User: The target is a ribosomal L7Ae/L30e/S12e/Gadd45 family protein from Clostridia, and the binder is a 65-residue minibinder. I have both starting sequences.
Target sequence: MSDAKVWGLIGLASRAGQVASGESACEIALRRGEAALVLLDEGASAGARKALSDACVYRGVPLFIVEAGRIAASIGKPGRMAAAVKPGSLAQQLQRLLQPDSNI
Starting binder: DDYYEYYWEGDPDPRLRRKRRLLLPLYEIGYEFQELYEEITGDEELAFSYYFSFGDIVSEIILSQ

In silico complex, binder last:
């Protein structure tokens, strides 16, 4: 239910140019302070997970581990394991849906 | 700077970038409707369905050239 809303928003964000995908793109976005959140496929390598997790912690950016294949399907780019979302209304909508406190 | 902007938008074509920028304010219209519809009806699932349907339609119109 909330998963469908998340992937719908990612699809809209991608079409509006608000998504950077791929591990390198996410690291660049994080270093430049231009990522509001990062998504990572659960099937990503341990190295990729550590690299992005460390970068997100250092920058204070939330990282969300998501079901395998969902990022690639939502943005229409096969094989993409990571995505960063630019700050803005879509990122805020996504953060509200992805935060564990949505149960509160 | 130009390479980073290109990377975020995914395409250097000025027409496509302009079209993508138009989607953001259009999506805001759909988002405002979703919030109001959900507030009035209490039906979050249907409210989001309308939001995404609107987003899909405007995306298809704007980007399908």
């Amino acid at each position: 239910m909330s998963d469908a809303k998340v992937w719908g928003l990612i699809g809209l964000a991608s079409r509006a140019g608000q998504v950077a995908s791929g591990e390198s793109a996410c690291e660049i976005a994080l270093r430049r302070g231009e990522a509001a959140l990062v998504l990572l496929d659960e099937g990503a390598s341990a190295g990729a997970r550590k690299a992005l997790s460390d970068a997100c912690v250092y920058r204070g950016v939330p990282l969300f581990i998501v079901e395998a294949g969902r990022i690639a399907a939502s943005i229409g780019k096969p094989g993409r394991m990571a995505a960063a979302v630019k700050p803005g209304s879509l990122a805020q909508q996504l953060q509200r849906l992805l935060q564990p406190d949505s149960n509160i | 700077d130009d390479y980073y902007e290109y990377y975020w938008e995914g395409d250097p074509d000025p027409r496509l970038r302009r079209k993508r920028r138009l989607l953001l304010p259009l999506y805001e219209i759909g988002y405002e409707f979703q919030e109001l519809y959900e507030e009035i009806t209490g039906d979050e699932e249907l409210a989001f369905s309308y939001y995404f349907s609107f987003g899909d339609i405007v995306s298809e119109i704007i980007l399908s050239q």
Where on the target does this binder sit, and how far can the answers be trusted?

Advisor: The binder is a loop followed by two helices. In its loop, Trp8 covers target residues Gln18, Val19, Ala20, Ala29, Ala84, Val85 and Lys86, and hydrogen-bonds to Glu34. Its first helix runs along the target's Leu12, Arg15, Ala16 and Leu90, and its second lies over Lys5, Gly8, Leu9, Leu12 and Arg15. The site is therefore a greasy strip edged with positive charge. Every structure and every effect discussed here is computed, and no experiment has confirmed any of them.

User: Take the starting design as the reference. The first round puts leucine in place of Tyr7, asparagine in place of Trp8 and isoleucine in place of Tyr51. What happens?

Advisor: In the reference, Tyr7 has no lasting contact with the target, Trp8 makes the broad contact just described, and Tyr51 lies against the target's Leu9, Leu12 and Gln93, with a hydrogen bond to Gln93. The combination is computed to be unfavorable, so the reference stays. Asn8 loses all of the tryptophan's contacts, Ile51 keeps only Leu12, and the binder shifts on the target. A likely reason is that small, polar asparagine cannot replace a large aromatic side chain, though the three substitutions are not separated.

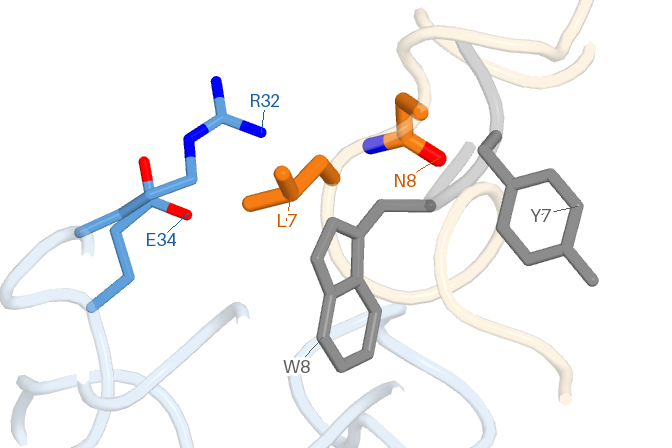
Binder substitutions Trp8 to asparagine and Tyr7 to leucine, with the old side chains in gray, the new ones in orange and target residues Arg32 and Glu34 in blue. The close-ups each come from a single predicted structure, whose polar contacts are dashed; the discussion ignores those that don't recur across predictions.

User: Next, phenylalanine in place of Tyr27, serine in place of Thr41 and tyrosine in place of Asp56. How does this round compare?

Advisor: Tyr27 rests on the target's Leu12, Ala16 and Leu90 and hydrogen-bonds to the backbone of Leu12. Thr41 touches nothing on the target, and Asp56 forms a salt bridge with its Arg15. The predicted effect is positive, and all three substitutions carry forward into a new reference. Phe27 keeps the three greasy neighbors without the hydrogen bond. Tyr56 gives up the salt bridge but reaches Gly11, Leu12 and Arg15, and its side chain hydrogen-bonds to the backbone of Gly8. The larger aromatic surface at 56 may help, but the gain belongs to the group.

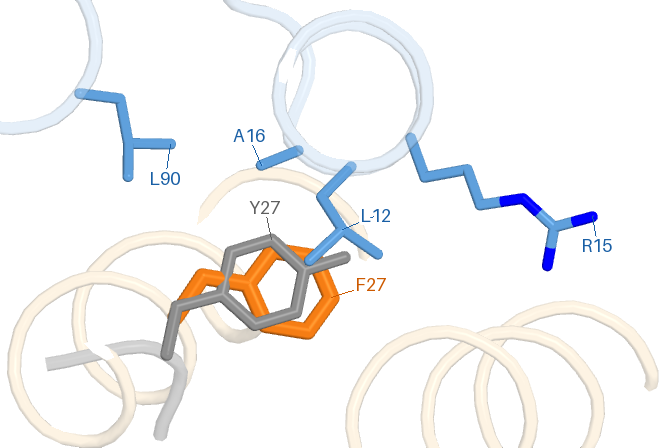
Binder substitution of Tyr27 by phenylalanine, beside target residues Leu12, Arg15, Ala16 and Leu90.

User: On that new reference, what do asparagine in place of Tyr6 and isoleucine in place of Pro25 do?

Advisor: Neither old residue has a lasting contact with the target. Together the substitutions are computed to be favorable, and both are kept in the reference. Asn6 and Ile25 do not touch the target either, but the binder shifts, and Asp2 in its loop now hydrogen-bonds to the target's Ser21 and pairs with the positive charge of Lys77. That new charge pairing may account for some of the gain. The contacts do not show which substitution brings it about.

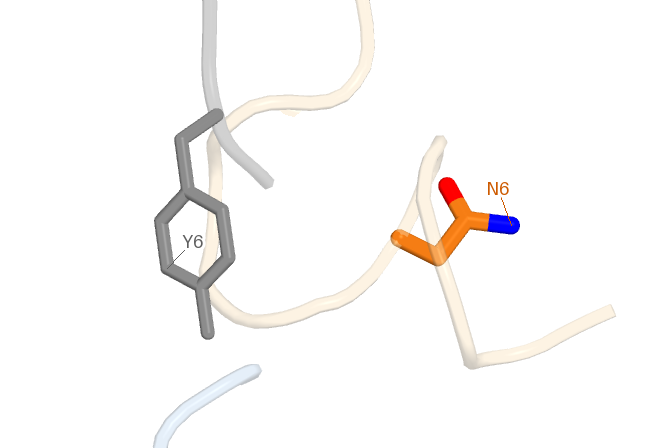
Binder substitution of Tyr6 by asparagine, with no target residue close enough to be drawn.

User: Now serine in place of Leu23 and tryptophan in place of Glu60. What did those residues do, and what follows?

Advisor: Leu23 sits against the target's Ala16, while Glu60 forms a salt bridge with Arg15. This round is computed to be strongly unfavorable, and the reference is unchanged. Ser23 loses Ala16, Trp60 only grazes Arg15, and Asp2 loses its contacts with Ser21 and Lys77 as the binder shifts. Probably the swap of a greasy residue for a polar one and of a negative charge for a neutral ring both cost something, but the pair cannot be split.

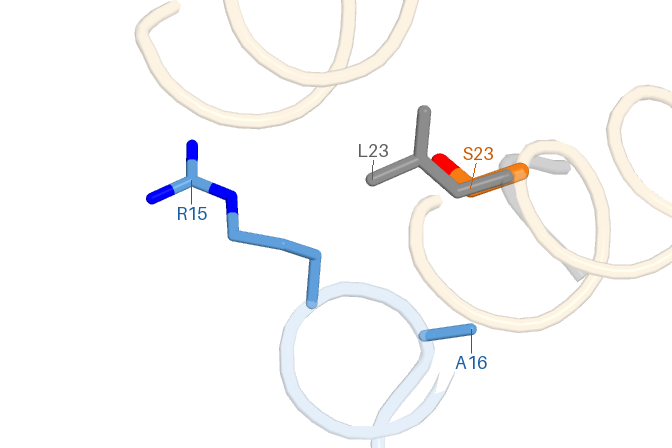
Binder substitution of Leu23 by serine, beside target residues Arg15 and Ala16.

User: What about glutamine in place of Glu28 together with asparagine in place of Gln34?

Advisor: Glu28 lies against the target's Ser89 and Leu90, and Gln34 lightly brushes Lys5. The predicted effect is negative, and large, so neither substitution is kept. Gln28 stays on Ser89 and gains a hydrogen bond there, but it loses Leu90. Asn34 reaches nothing, and Asp2 loses Ser21 and its salt bridge with Arg80. Removing the negative charge at 28 may matter on a target this rich in positive charge.

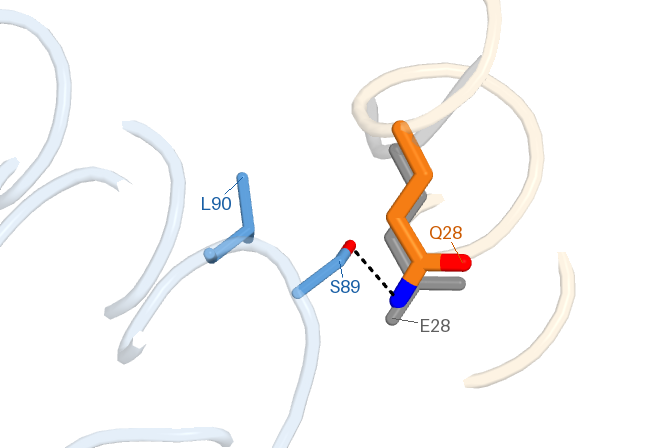
Binder substitution of Glu28 by glutamine, beside target residues Ser89 and Leu90.

User: Position 28 comes up again, with histidine in place of Glu28 and threonine in place of Tyr3. Does histidine behave differently?

Advisor: Glu28 has the same two neighbors as before, and Tyr3 has no lasting contact with the target. Against the reference, this pair is computed to be highly unfavorable, and the reference stands. His28 just reaches Ser89 and, like glutamine, loses Leu90. Thr3 touches nothing, and Asp2 again drops Ser21 and Lys77. As with glutamine, the lost negative charge is a plausible factor, though the change at Tyr3 cannot be ruled out.

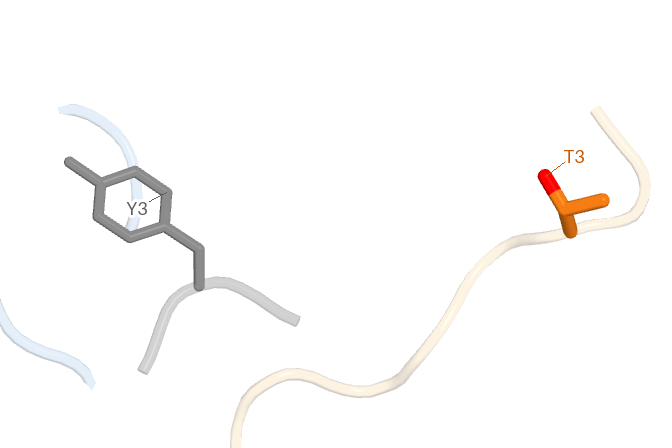
Binder substitution of Tyr3 by threonine, with no target residue close enough to be drawn.

User: The next round has glycine in place of Asp2, histidine in place of Leu23 and isoleucine in place of Phe48. What is at stake?

Advisor: Asp2 hydrogen-bonds to the target's Ser21 and forms salt bridges with Lys77 and Arg80. Leu23 covers Ala16, and Phe48 covers Lys5 and Gly8. The predicted effect is strongly negative, leaving the reference in place. The model gives no reliable placement for this variant, so its new contacts cannot be read. Glycine has no side chain with which to answer the two positive charges, which is one likely cause among three changes.

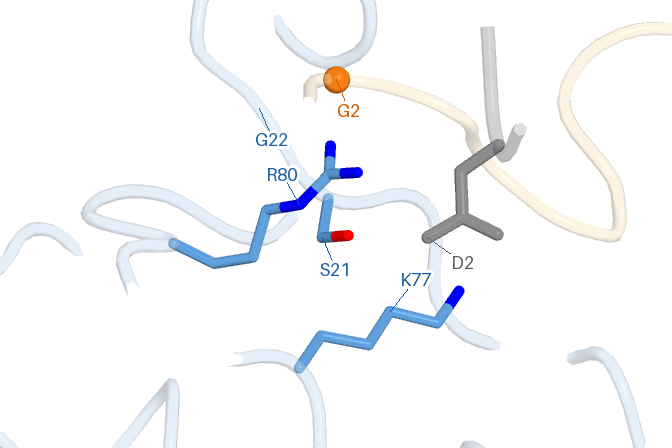
Binder substitution of Asp2 by glycine, beside target residues Ser21, Gly22, Lys77 and Arg80.

User: Consider glycine in place of Glu9 and phenylalanine in place of Leu24. How do they fare?

Advisor: Glu9 has no lasting contact, and Leu24 lies on the target's Gln18 and Leu90. This too is computed to be unfavorable by a wide margin, and the reference does not change. Phe24 keeps both neighbors and Gly9 skims Val19, so the contacts at the substituted positions do not explain the result. Elsewhere the binder shifts and Asp2 loses Ser21 and Lys77, which may be part of the cost.

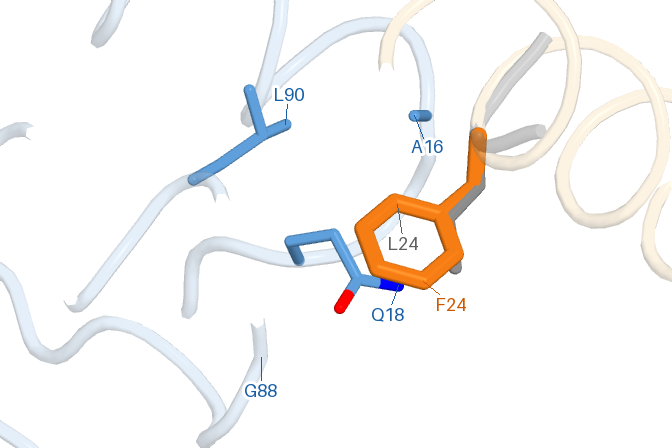
Binder substitution of Leu24 by phenylalanine, beside target residues Ala16, Gln18, Gly88 and Leu90.

User: And alanine in place of Glu38 with methionine in place of Phe48?

Advisor: Both old residues meet the target's Lys5: Glu38 through a salt bridge, Phe48 by lying over it and Gly8. For this pair the predicted effect is negative and large, so the reference holds. Ala38 touches nothing, Met48 keeps Lys5 but not Gly8, and Asp2 loses Ser21 and Lys77. The loss of a charge partner for Lys5 is a reasonable explanation, with the lost aromatic ring at 48 as another.

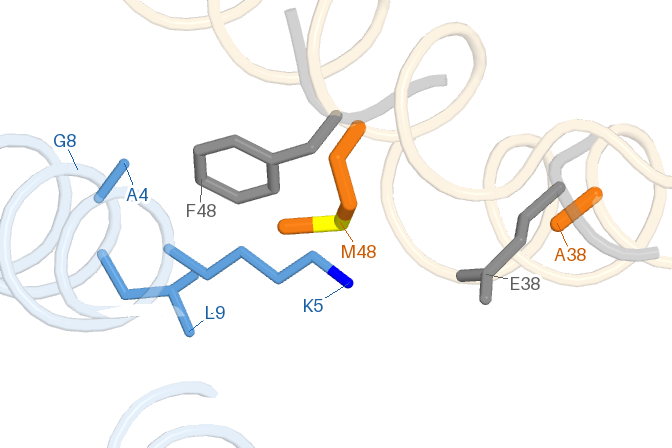
Binder substitutions Phe48 to methionine and Glu38 to alanine, beside target residues Ala4, Lys5, Gly8 and Leu9.

User: A triple comes next: tyrosine in place of Glu9, phenylalanine in place of Tyr31 and valine in place of Tyr51. What changes?

Advisor: Glu9 is free of the target, Tyr31 rests on Leu9 and Gln93, and Tyr51 on Leu9 and Leu12. The triple is computed to be very unfavorable, and none of it is kept. Yet it wins some contacts: Tyr9 reaches the target's Ile28 and Arg32, and Phe31 adds Leu12 and Leu90. Val51, however, touches nothing, and Asp2 no longer lies against Lys77. Valine is probably too small to do the tyrosine's work, and the added contacts do not make up for the losses.

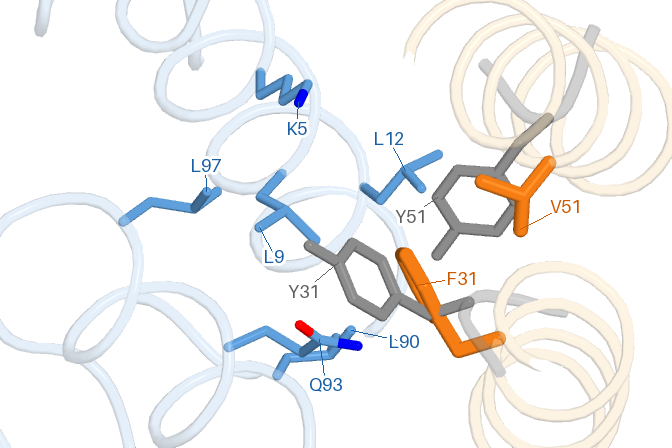
Binder substitutions Tyr31 to phenylalanine and Tyr51 to valine, beside target residues Lys5, Leu9, Leu12, Leu90, Gln93 and Leu97.

User: What if asparagine takes the place of Tyr31, and phenylalanine the place of Tyr56?

Advisor: Tyr31 lies on the target's Leu9 and Gln93, while Tyr56 in the current reference only skims Leu12 and Arg15. The predicted effect is again strongly negative, and the reference remains. Phe56 actually gains contact, with Gly8, Gly11, Leu12 and Arg15, but Asn31 barely meets Gln93 and Asp2 loses Ser21 and Lys77. The likelier weakness is the small polar residue at 31, though the round does not prove it.

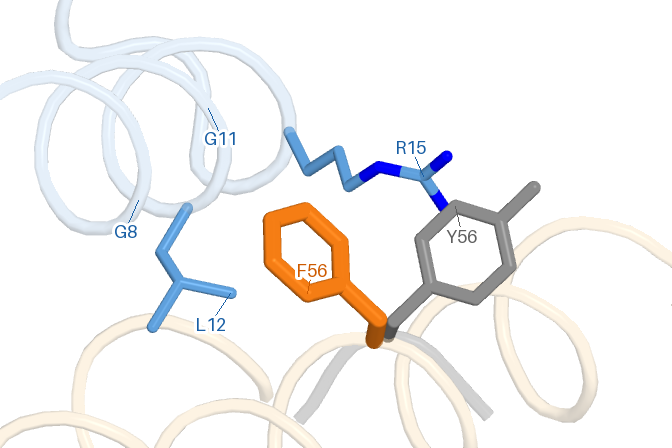
Binder substitution of Tyr56 by phenylalanine, beside target residues Gly8, Gly11, Leu12 and Arg15.

User: Then tyrosine in place of Arg20, methionine in place of Phe48 and leucine in place of Phe52?

Advisor: Arg20 lies along the target's Ala16 and Gly17, Phe48 on Lys5 and Gly8, and Phe52 on Gly8 and Leu12. Taken together, the three are computed to be severely unfavorable, so the reference keeps its original residues there. No trustworthy placement emerges, and the new contacts stay unknown. Losing two aromatic rings from the second helix at once is a plausible reason.

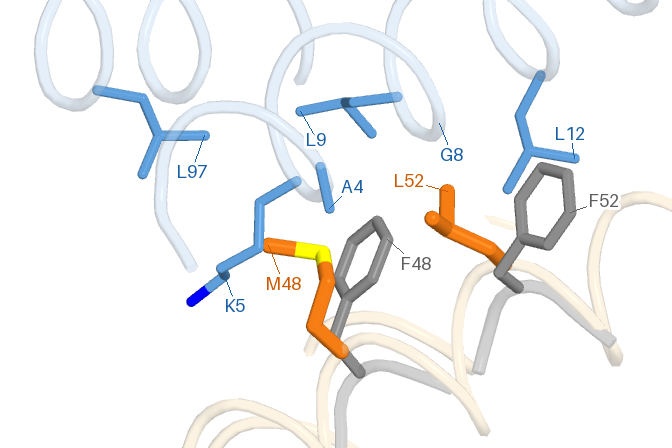
Binder substitutions Phe48 to methionine and Phe52 to leucine, beside target residues Ala4, Lys5, Gly8, Leu9, Leu12 and Leu97.

User: How about methionine in place of Trp8, asparagine in place of Leu24 and arginine in place of Phe27?

Advisor: Trp8 still covers its wide patch from Gln18 to Lys86, Leu24 sits on the target's Gln18 and Leu90, and Phe27 on Leu12, Ala16 and Leu90. The predicted effect is negative by a large margin, and the reference is kept. The model cannot place this variant with confidence. A polar and a charged side chain facing greasy target residues probably hurt, as may the loss of the tryptophan's rings.

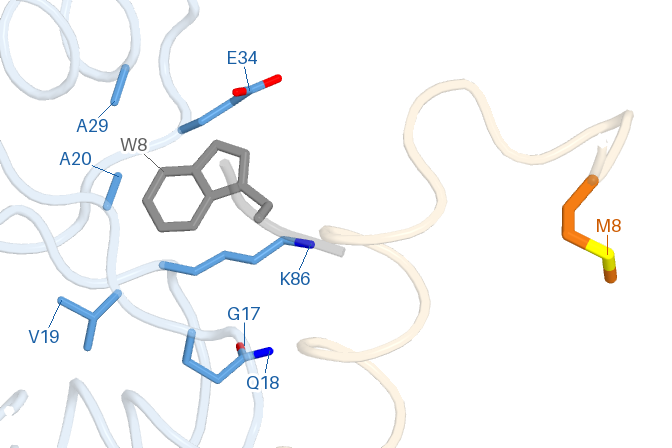
Binder substitution of Trp8 by methionine, beside target residues Gly17, Gln18, Val19, Ala20, Ala29, Glu34 and Lys86.

User: With Trp8 left alone, the next round has asparagine in place of both Leu24 and Phe27, and methionine in place of Ser59. Is that any different?

Advisor: Leu24 and Phe27 have the greasy neighbors just named, and Ser59 touches the target's Arg15 and hydrogen-bonds to it. This version is also computed to be strongly unfavorable, and the reference survives. Once more there is no dependable placement to read. Two polar residues on the greasy strip are the likely trouble, while methionine at 59 also lacks the serine's hydroxyl.

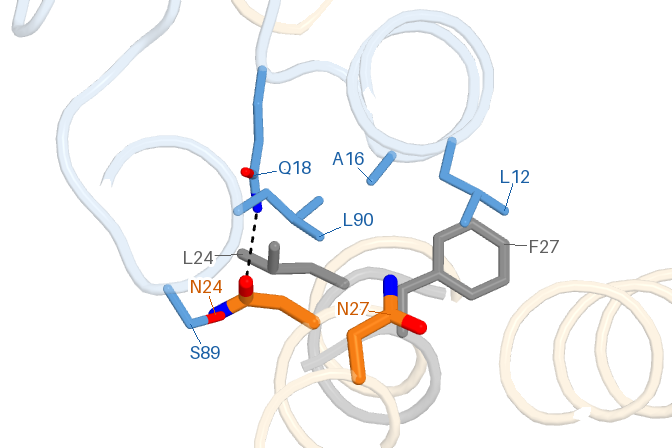
Binder substitutions Leu24 to asparagine and Phe27 to asparagine, beside target residues Leu12, Ala16, Gln18, Ser89 and Leu90.

User: Position 6 returns, with tyrosine in place of Asn6, plus leucine in place of Gln34. What do the predictions say?

Advisor: Asn6 has no lasting contact, and Gln34 barely meets the target's Lys5. The predicted effect is negative, and strongly so, which leaves Asn6 and Gln34 in the reference. Tyr6 does find the target's Ala25 and Ile28, but Leu34 finds nothing, the binder shifts, and Asp2 loses Ser21 and Lys77. The lost charge pairing may outweigh the new aromatic contact.

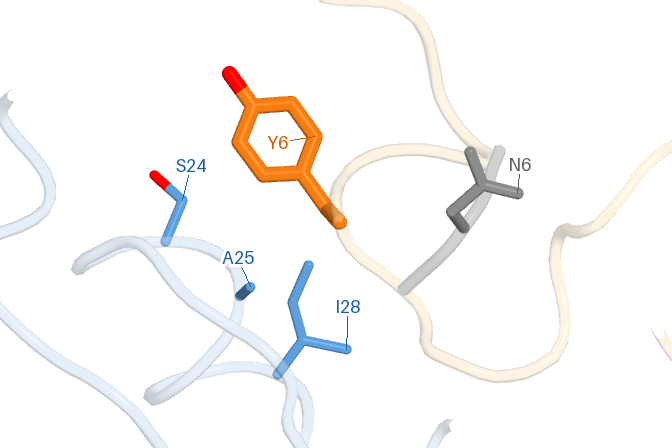
Binder substitution of Asn6 by tyrosine, beside target residues Ser24, Ala25 and Ile28.

User: Now valine in place of Asp2, with phenylalanine in place of both Arg20 and Leu23?

Advisor: Asp2 serves Ser21, Lys77 and Arg80 on the target, Arg20 lies on Ala16 and Gly17, and Leu23 on Ala16. The trio is computed to be deeply unfavorable, and the reference is unaltered. Its placement is too uncertain for any contacts to be read. Valine, like glycine, has no charge to offer the lysine and arginine, a likely but unisolated cause.

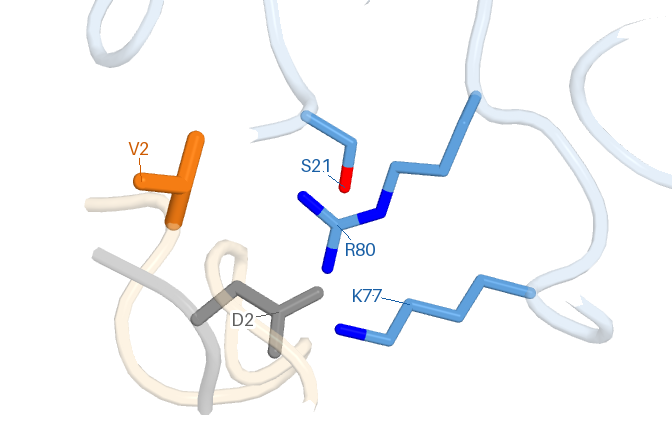
Binder substitution of Asp2 by valine, beside target residues Ser21, Lys77 and Arg80.

User: And glutamine in place of Glu45 with threonine in place of Ser59?

Advisor: Glu45 lies against the target's Met1, and Ser59 touches and hydrogen-bonds to Arg15. Mild as the pair looks, its predicted effect is heavily negative, and the reference stays put. Gln45 loses Met1, and Thr59 keeps Arg15 but not the hydrogen bond. Tyr7 gains Ala29, Arg32 and a hydrogen bond to Glu34, while Glu38 loses its salt bridge with Lys5 and Asp2 loses Ser21. The lost polar and charged contacts probably outweigh the gains at Tyr7.

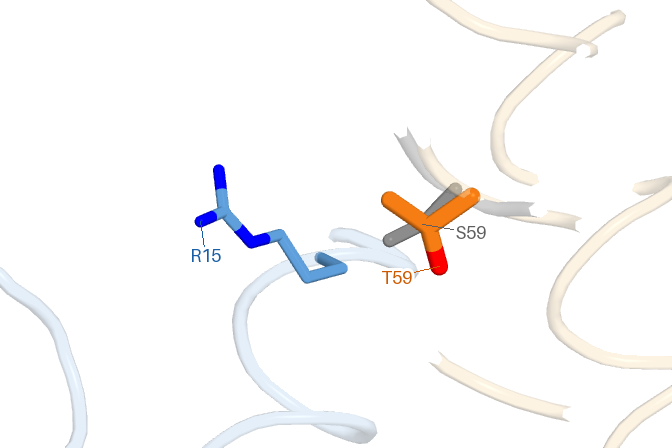
Binder substitution of Ser59 by threonine, beside target residue Arg15.

User: Which design is best overall, and what does it carry?

Advisor: It is the reference set in the third round, with Asn6, Ile25, Phe27, Ser41 and Tyr56. Compared with the starting design, its predicted improvement is large.
Best design: DDYYENYWEGDPDPRLRRKRRLLLILFEIGYEFQELYEEISGDEELAFSYYFSFGYIVSEIILSQ

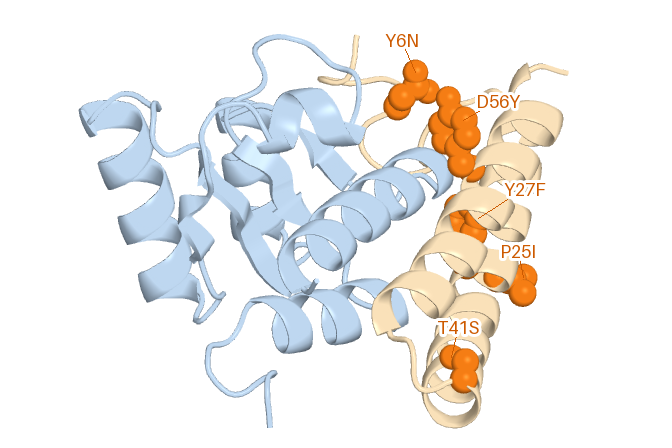
The whole final complex, with the target in pale blue, the binder in pale orange and the side chains that differ from the start as orange spheres.

User: So what does this target want from a binder?

Advisor: The predictions favor a greasy, largely aromatic core with negative charge around it. Trp8 should stay a large aromatic, since asparagine and methionine both appear in unfavorable rounds. Leu23, Leu24 and Phe27 face Ala16, Gln18, Leu12 and Leu90, where polar or charged replacements fare badly. Phenylalanine does no better at 23 or 24, so leucine is the safer choice there. On the second helix, Phe48, Tyr51 and Phe52 are best left aromatic, because every smaller or non-aromatic replacement tried loses ground.

Around that core, acids suit the target's positive residues: Asp2 for Lys77 and Arg80, Glu38 for Lys5, Glu60 for Arg15. Glu28 also seems worth keeping, as does Ser59 with its hydrogen bond to Arg15. Extra contact is not enough by itself, as the tyrosines tried at 6 and 9 show. Because substitutions always come in groups, these are leanings for each position rather than proofs, and the clearest test would be to change one residue at a time.